# Designing a minibinder against a Paenibacillus HEAT repeat protein

## The problem this site poses

The target surface was greasy in the middle and charged at one edge. A binder had to bury oily side chains against its helices, yet also satisfy an arginine and a pair of aspartates close by. Too much polarity would waste the centre; too much grease would ignore the rim.

The target was a HEAT repeat domain-containing protein from Paenibacillus, possibly one domain of it. HEAT repeats are pairs of helices stacked side by side.

Target sequence: MENGKYEEIQKYDKDFAIQELKLGDDKRIINALLGLALNEQDWMWVQDICIQFSNHSNYNVRGIAILCFGHLARIHGQLETEKVLPIVKKALNDTNDFVRGQANSALDDIQFFSK

The binder was a 73-residue minibinder.

Starting binder: SKKKPEEMSREELEEIEKELIESGDKEKIVEFLKELAKSLGANEDNIKKVEKKGDRALIRLLAFLTLVFIWRQ

This is the structural model for those sequences.
């Protein structure tokens, strides 16, 4: 629920985020991806979700999924780079400027912070 | 801070982010990161992790949290 009227950020809820990935529109999917990346300690699970959304038809969704790879690398110090790097490198040539920008940033973060 | 991150517009958040990065003031960046994390209900331990990793990690975390606020609005 987008609700600025209550004047507080809704607390993160894992089950709600999972539901939003399945049933939500593109904005709700983006909020779920960001919530998962921000709050979940199981980086491999979040990574695999972001892989799933990294080829989404909406460039904001796939760009945000790619952004999240950089965050996971930065926070957890690791990713399955053999899975993630091909996706990020392909995104460097995405048709959309936002996705290309996120790919550049994520590639730098992964190379700098991942083992 | 007198104004909480959730009370800020997108333009205000982007301006503060720019000012913090240009200042190079790590202590102010960390203070703002803590305000963002509190407003998001997020774990502040991530801030401590990135402090150990240097300025690049702090700046990248700042960009990430600012974006989270923008998309949640």
């Amino acid at each position: 629920m987008e609700n600025g009227k209550y004047e507080e950020i809704q607390k993160y809820d894992k089950d709600f985020a999972i539901q939003e990935l399945k049933l939500g529109d593109d904005k709700r999917i983006i909020n779920a991806l960001l919530g998962l990346a921000l709050n979940e300690q199981d980086w491999m699970w979040v990574q695999d979700i972001c892989i799933q959304f990294s080829n989404h038809s909406n460039y904001n969704v796939r760009g945000i999924a790619i952004l999240c790879f950089g965050h996971l690398a930065r926070i957890h110090g690791q990713l399955e780079t053999e899975k993630v790097l091909p996706i990020v490198k392909k995104a460097l040539n995405d048709t959309n400027d936002f996705v290309r920008g996120q790919a550049n940033s994520a590639l730098d973060d992964i190379q700098f912070f991942s083992k | 801070s007198k104004k909480k991150p959730e009370e800020m517009s997108r333009e205000e958040l982007e301006e503060i982010e720019k000012e913090l990065i240009e200042s190079g003031d790590k202590e102010k960046i960390v203070e703002f990161l803590k305000e963002l994390a509190k407003s998001l209900g997020a774990n502040e331990d991530n801030i401590k992790k990135v402090e150990k990793k240097g300025d690049r990690a702090l700046i990248r975390l700042l960009a990430f949290l600012t974006l989270v606020f923008i998309w949640r609005q």

On the target, Ile30, Leu34, Leu38, Ile64 and Leu67 formed the oily centre. Arg74, Asp108 and Asp109 supplied charge, with Phe112 and Phe113 nearby. The binder answered mostly with its helix 4: Phe64, Leu67, Val68 and Trp71 faced the centre, while Arg56 and Arg60 faced the aspartates. Helix 3 added Asn46 and Lys53.

All structures and binding outcomes here were computed; nothing was measured. "The parent" means the best predicted design so far, and each variant was built from it. Swaps made together were tested together, so their effects are shared unless another variant separates them.

## F64M and Q73K

Phe64, on the binder's helix 4, packed against the target's Leu34, Leu38, Leu67 and His71. Gln73, in the loop at the chain's end, only grazed the target's Lys27. The F64M/Q73K variant was predicted to bind less tightly than the parent, which was kept. Met64 touched the same target residues, but the binder's Leu40 lost its packing on Leu38 and Trp71 its packing on Leu34. Perhaps methionine, lacking an aromatic ring, filled the centre less well.

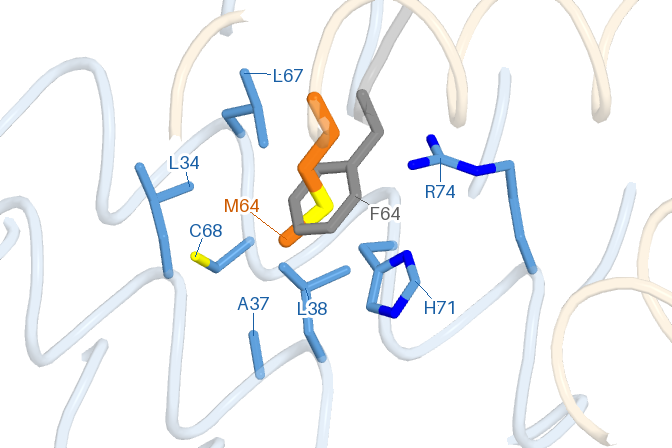
F64M on the binder, with the old side chain in gray, the new one in orange and the target's Leu34, Leu38, Leu67 and His71 among the residues in blue. Throughout, dashed lines are the polar contacts of just the one model drawn; some don't hold up in repeat predictions, and the text doesn't count them.

## N46V and W71D

Asn46, on helix 3, packed on the target's Ile75. Trp71, near the end of helix 4, covered the target's Ile30, Leu34, Asn60 and Ile64. Predicted affinity for the N46V/W71D variant went down by a large margin, and the parent stayed. The modelling gave no trustworthy placement, so new contacts can't be described. A likely reason is that Asp71 offered a small, charged group to a largely oily patch.

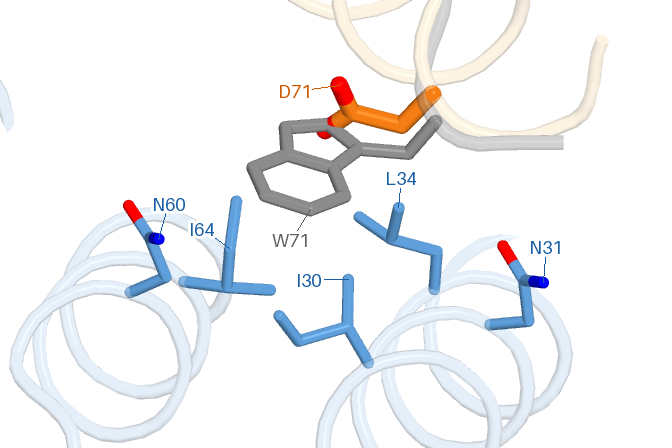
W71D laid onto the earlier design's pose, beside the target's Ile30, Asn31, Leu34, Asn60 and Ile64.

## A57R and R72Y

Ala57, on helix 4, packed on the target's Phe113. Arg72, near that helix's end, packed on the target's Ile9 and hydrogen-bonded to the backbone of Gln10. I'd call A57R with R72Y a clear loser for predicted binding; the parent was unchanged. No reliable docked arrangement emerged. The pair replaced a small residue with a long charged one and a charged residue with an aromatic one, and either change could have done the harm.

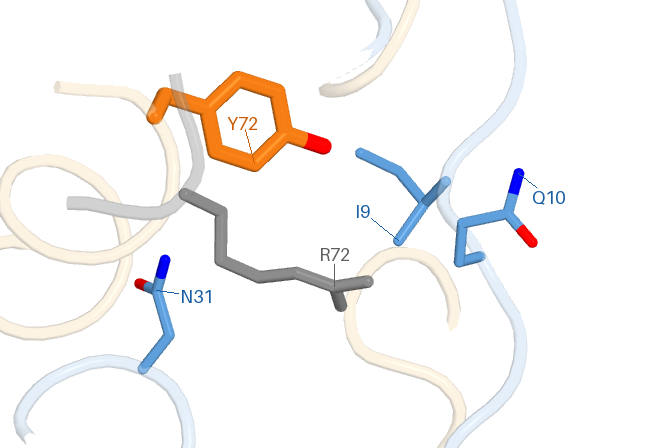
R72Y laid onto the earlier design's pose, beside the target's Ile9, Gln10 and Asn31.

## L61F and L65F

Both leucines sat on helix 4 and made only light contact: Leu61 with the target's His71 and Arg74, Leu65 with its Leu38. Where L61F and L65F were made, the binder's predicted affinity slipped badly, so the parent remained in place. The model could not settle how this variant would sit. Two bulkier aromatic rings may have been too large for the space, though the two positions can't be told apart.

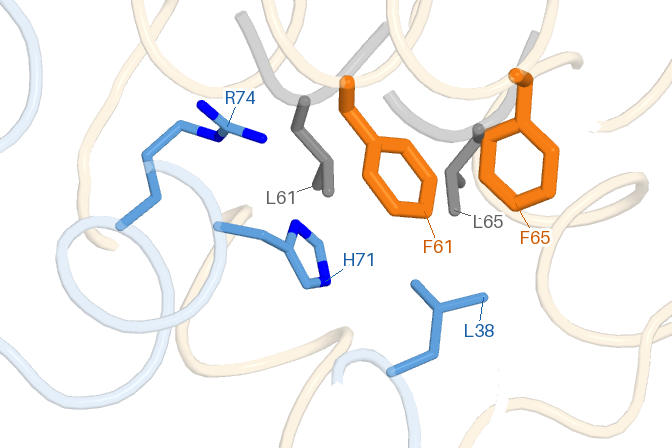
L61F and L65F on the binder, with the target's Leu38, His71 and Arg74.

## K49L and R56Q

Lys49, on helix 3, brushed the target's Gln41 and Ile75. Arg56, on helix 4, formed a salt bridge with the target's Asp108 and packed on Phe112. The K49L/R56Q variant was predicted to bind far less tightly than the parent, which was retained. Its new contacts are unknown, because the predicted pose was unreliable. Glutamine carries no charge, so it could not replace the salt bridge to Asp108; that may explain part of the loss.

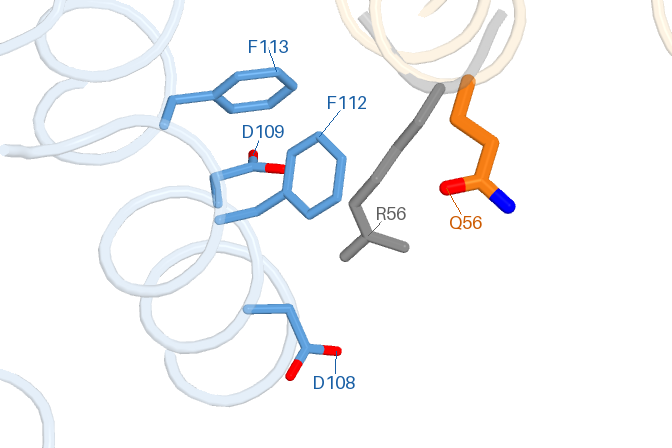
R56Q laid onto the earlier design's pose, beside the target's Asp108, Asp109, Phe112 and Phe113.

## K53Y and F64S

Lys53, on helix 3, hydrogen-bonded to the backbone of the target's Arg74 and packed on Phe113. Phe64 held its place over the target's Leu34, Leu38, Leu67 and His71. Predicted affinity for the K53Y/F64S variant dropped sharply, and work continued from the same parent. The modelled complex was too uncertain to read. Serine is small and polar, so it probably left the oily centre poorly filled.

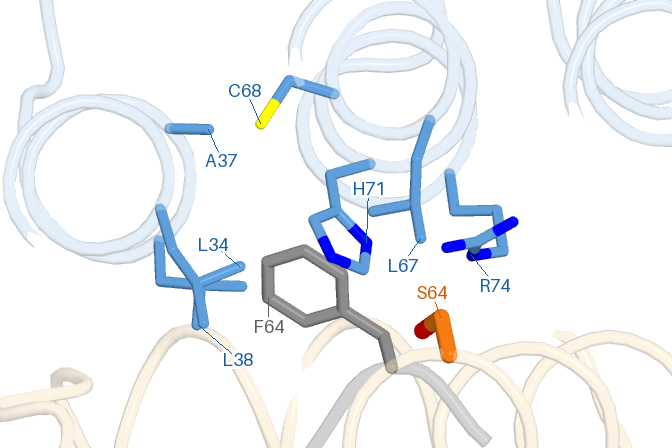
F64S on the binder, with the target's Leu34, Leu38, Leu67 and His71 among the residues drawn.

## K49I and L61I

Here the lightly touching Lys49, near the target's Gln41 and Ile75, was changed along with Leu61, which lay near the target's His71 and Arg74. I'd call K49I with L61I a heavy loser for predicted binding, and the parent was not replaced. Again there was no dependable pose. The old contacts were too slight to explain so large a drop.

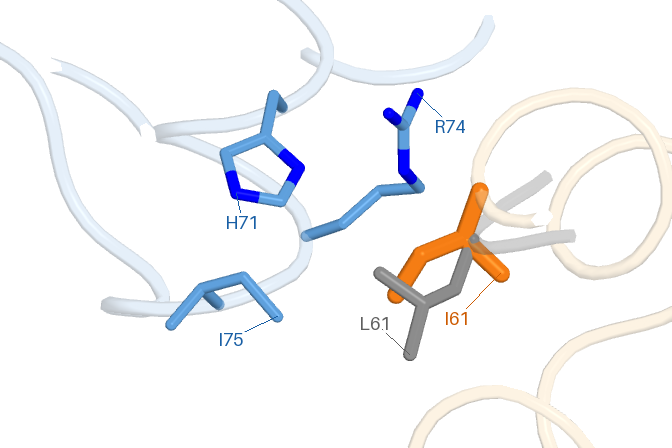
L61I on the binder, with the target's His71, Arg74 and Ile75.

## V50Q and F64N

Val50, on helix 3, lightly touched the target's Arg74 and Ile75, while Phe64 packed into the oily centre as before. Where V50Q and F64N were made, predicted affinity fell a long way; the parent carried on. The variant's position on the target could not be predicted with any assurance. Asparagine is polar and smaller than phenylalanine, a plausible mismatch for the leucines around position 64.

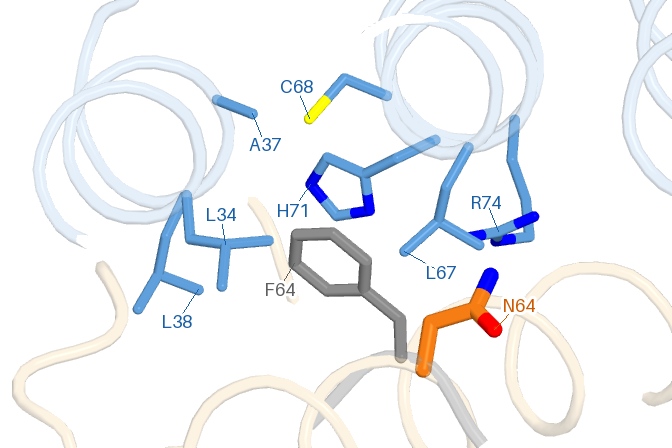
F64N laid onto the earlier design's pose, with the target's Leu34, Leu38, Leu67 and His71 among the residues drawn.

## L61V and L67I

Leu61 kept its light contact with the target's His71 and Arg74. Leu67, on helix 4, packed on the target's Leu34, Ile64 and Leu67. The L61V/L67I variant was predicted to bind much less tightly than the parent, which held its place. Val61 still touched lightly, now reaching Ile75 too, but Ile67 packed only on the target's Leu67. Isoleucine is as oily as leucine but differently shaped, which may have cost the other contacts.

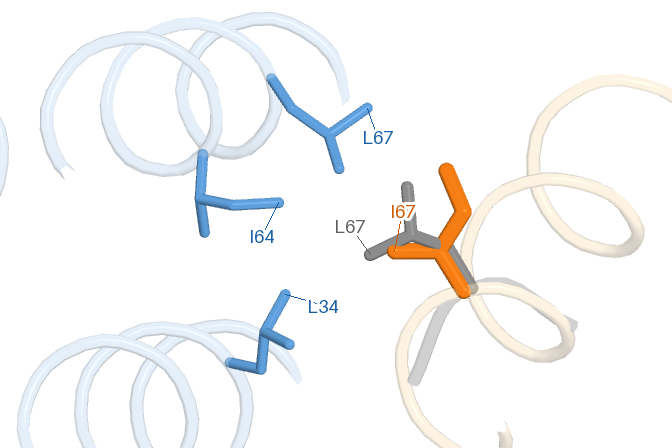
L67I on the binder, with the target's Leu34, Ile64 and Leu67.

## S39A and V68A

Ser39, on helix 2, lightly touched the target's Ile9. Val68, on helix 4, packed on the target's Leu34. Predicted affinity for the S39A/V68A variant went up, and it became the new parent. Both alanines kept the old contacts. Elsewhere on the binder, Arg60 now packed on the target's Asp109 and Arg72 on its Asn31. The smaller side chain at position 68 may have let helix 4 sit better, though S39A shares the credit.

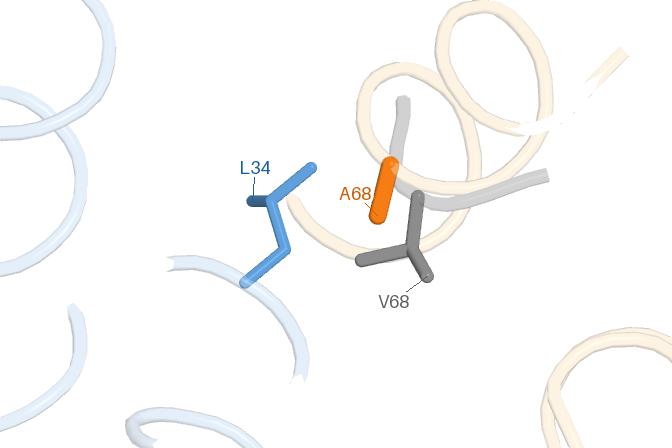
V68A on the binder, beside the target's Leu34.

## F64Y and W71F

In the new parent, Phe64 packed on the target's Leu34, Leu38, Leu67, Cys68 and His71, and Trp71 on its Ile30, Asn60 and Ile64. I'd call F64Y with W71F a loser for predicted binding, so the parent stayed. Tyr64 lost the packing on Cys68, while Phe71 kept its partners and added Phe98. One possible reason is that tyrosine brought a polar hydroxyl into an oily pocket.

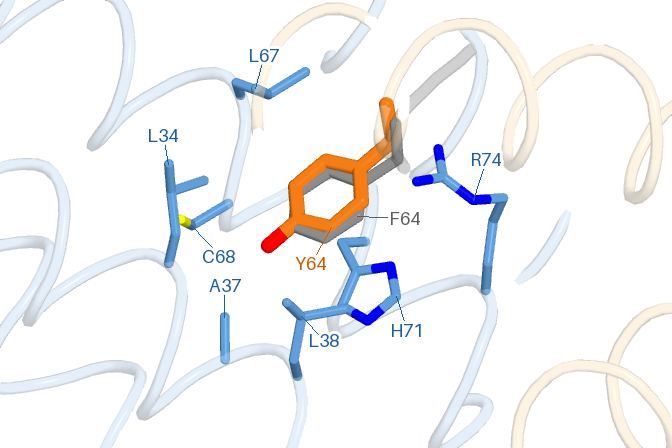
F64Y on the binder, with the target's Leu34, Leu38, Leu67, Cys68 and His71 among the residues drawn.

## K28E and R72M

Lys28, on helix 2, had no steady contact with the target. Arg72 packed on the target's Asn31. Where K28E and R72M were made, the binder's predicted affinity climbed by a large margin, and this variant became the parent. Glu28 still touched nothing on the target, but Met72 packed on Leu34. An uncharged, oily side chain probably suited that leucine better than arginine did, though K28E can't be ruled out as a contributor.

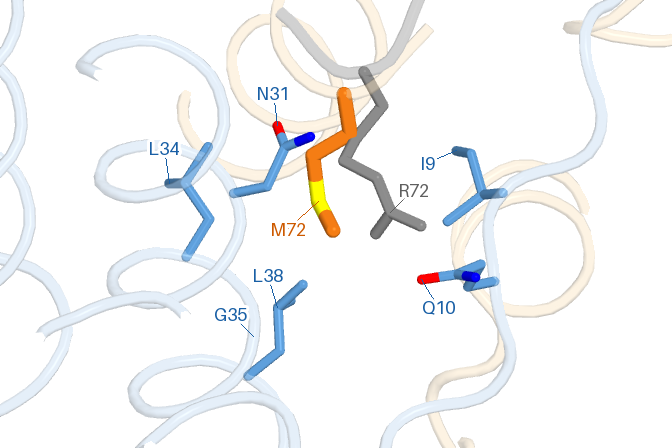
R72M on the binder, with the target's Ile9, Asn31 and Leu34 among the residues drawn.

## E7D and N46Y

Glu7, in a loop, had no steady target contact, and Asn46 packed on the target's Ile75. The E7D/N46Y variant was predicted to bind far less tightly than the parent, which was kept. Tyr46 packed on the target's Leu38, His71 and Ile75, while the binder's Arg60 lost its packing on Asp109. These contacts don't account for such a large loss.

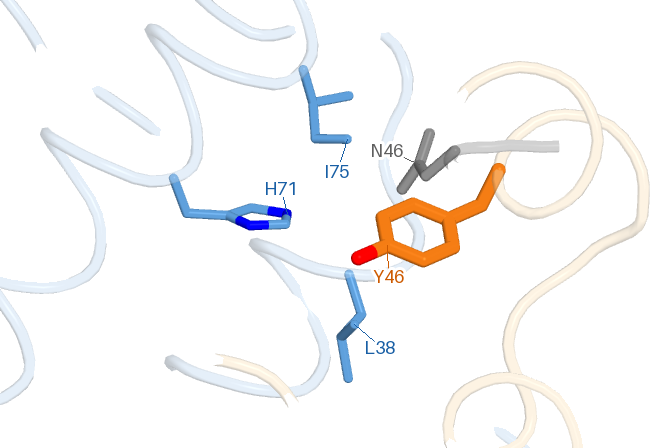
N46Y on the binder, with the target's Leu38, His71 and Ile75.

## R60K and W71F

Arg60, on helix 4, formed a salt bridge with the target's Asp109 and packed there and on Arg74, despite the like charge. Trp71 packed on the target's Ile30, Asn60 and Ile64, and its backbone hydrogen-bonded to Lys27. Predicted affinity for the R60K/W71F variant stayed about the same, and the parent was retained. Lys60 bridged to Asp108 instead and hydrogen-bonded to Ser105; Phe71 kept Trp71's contacts and added Phe98. Both swaps preserved the basic character, one positive and one aromatic, which may be why little changed.

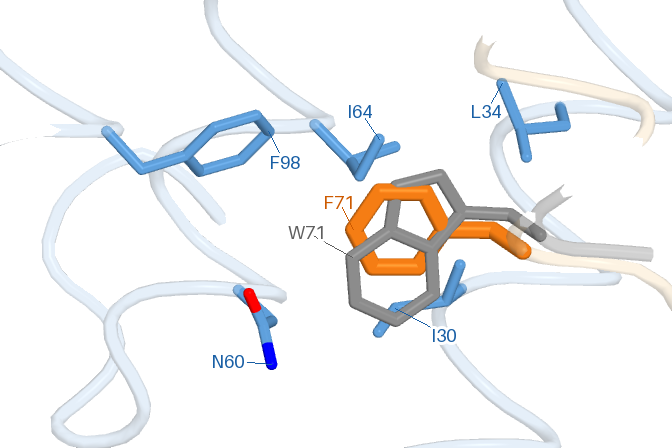
W71F on the binder, with the target's Ile30, Leu34, Asn60, Ile64 and Phe98.

## L61S and W71N

Leu61 lay lightly against the target's His71 and Arg74, and Trp71 had the contacts just described. I'd call L61S with W71N a loser for predicted binding; the parent did not change. Ser61 gained a hydrogen bond to Arg74, and Arg60 gained a salt bridge with Asp108. Asn71, however, lost the packing on Asn60 and Ile64 and the backbone bond to Lys27. Losing a large aromatic there probably outweighed the polar gains.

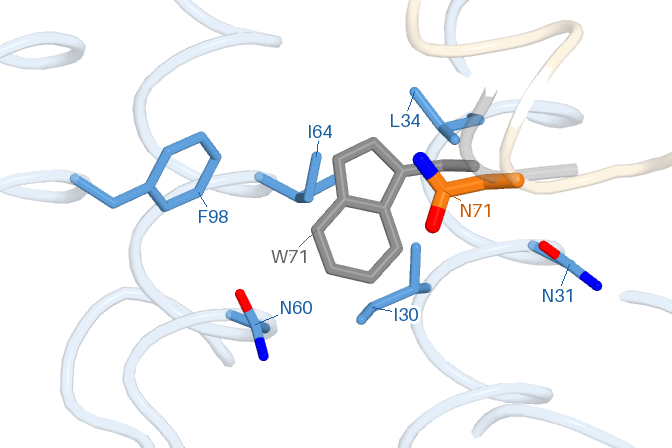
W71N on the binder, with the target's Ile30, Leu34, Asn60, Ile64 and Phe98 among the residues drawn.

## L40V and K53Q

Leu40, on helix 2, packed on the target's Leu38. Lys53 hydrogen-bonded to the backbone of the target's Arg74 and Ile75. Where L40V and K53Q were made, predicted affinity was roughly preserved, and the parent was carried forward. Val40 still packed on Leu38. Gln53 kept the bond to Arg74 but not to Ile75, whose backbone was now bonded by the binder's Lys49. That exchange may explain the even result.

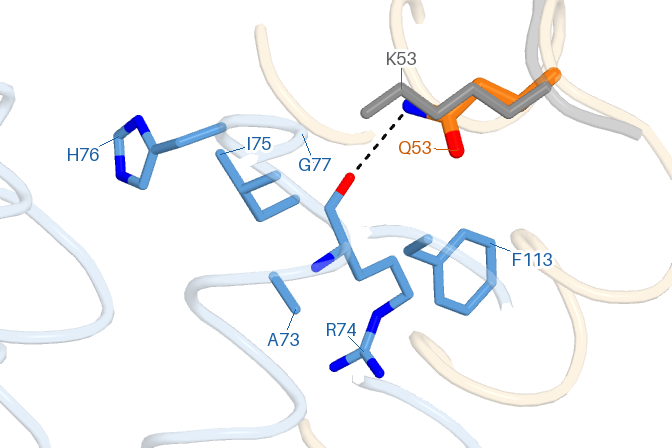
K53Q on the binder, with the target's Arg74, Ile75 and Phe113 among the residues drawn.

## E35A and M72R

Glu35, on helix 2, had no steady target contact, while Met72 packed on the target's Leu34. The E35A/M72R variant was predicted to bind less tightly than the parent, which stood. Arg72 also packed on Leu34, but Lys53 lost its hydrogen bond to Ile75's backbone. A charged side chain was probably a poorer match for Leu34 than methionine.

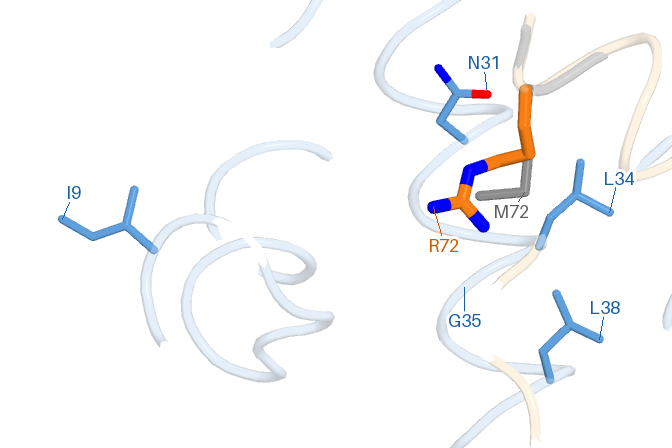
M72R on the binder, with the target's Ile9, Asn31 and Leu34 among the residues drawn.

## The final design

The best predicted design carried S39A, V68A, K28E and R72M, and its computed binding was far better than the starting binder's.

Final binder: SKKKPEEMSREELEEIEKELIESGDKEEIVEFLKELAKALGANEDNIKKVEKKGDRALIRLLAFLTLAFIWMQ

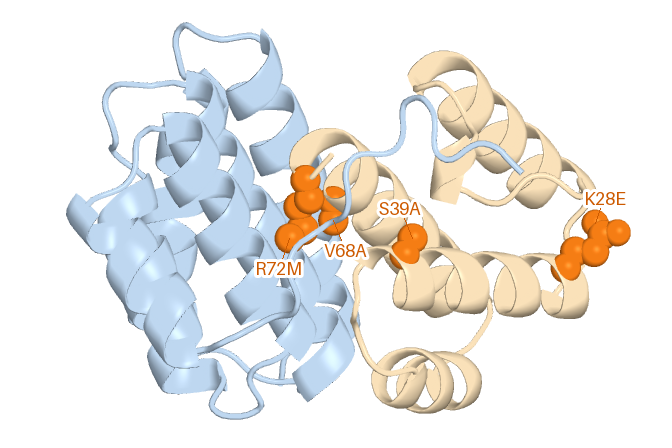
The whole final complex, with the target in pale blue, the binder in pale orange and the side chains that differ from the start as orange spheres.

## What this target wants from a binder

The predictions favored an oily, well-shaped helix 4 against the target's central leucines and isoleucines. Position 64 did best as phenylalanine: methionine, tyrosine, serine and asparagine all appeared in losing pairs. Position 71 wanted a large aromatic. Tryptophan could become phenylalanine without clear cost in one pair, while aspartate and asparagine came with losses. Leucine was the safest choice at 61, 65 and 67, and alanine at 68 was part of an improvement.

Position 72 gave the most consistent lesson. Methionine was favored over arginine in both directions, each time beside a partner swap that touched nothing on the target. Tyrosine there also lost, but together with A57R.

At the charged rim, the predictions favored a positive residue at 60, either arginine or lysine, facing Asp108 and Asp109. Arginine at 56 and lysine at 49 also look worth keeping, though they were lost together in one variant. Position 53 accepted lysine or glutamine, both able to bond to the target's backbone, and asparagine at 46 outdid valine and tyrosine for reasons the contacts leave unclear.

The things to avoid are polar or charged side chains over the oily centre and loss of positive charge beside the aspartates. Since every variant changed two positions, these remain predicted preferences, best tested next by single swaps.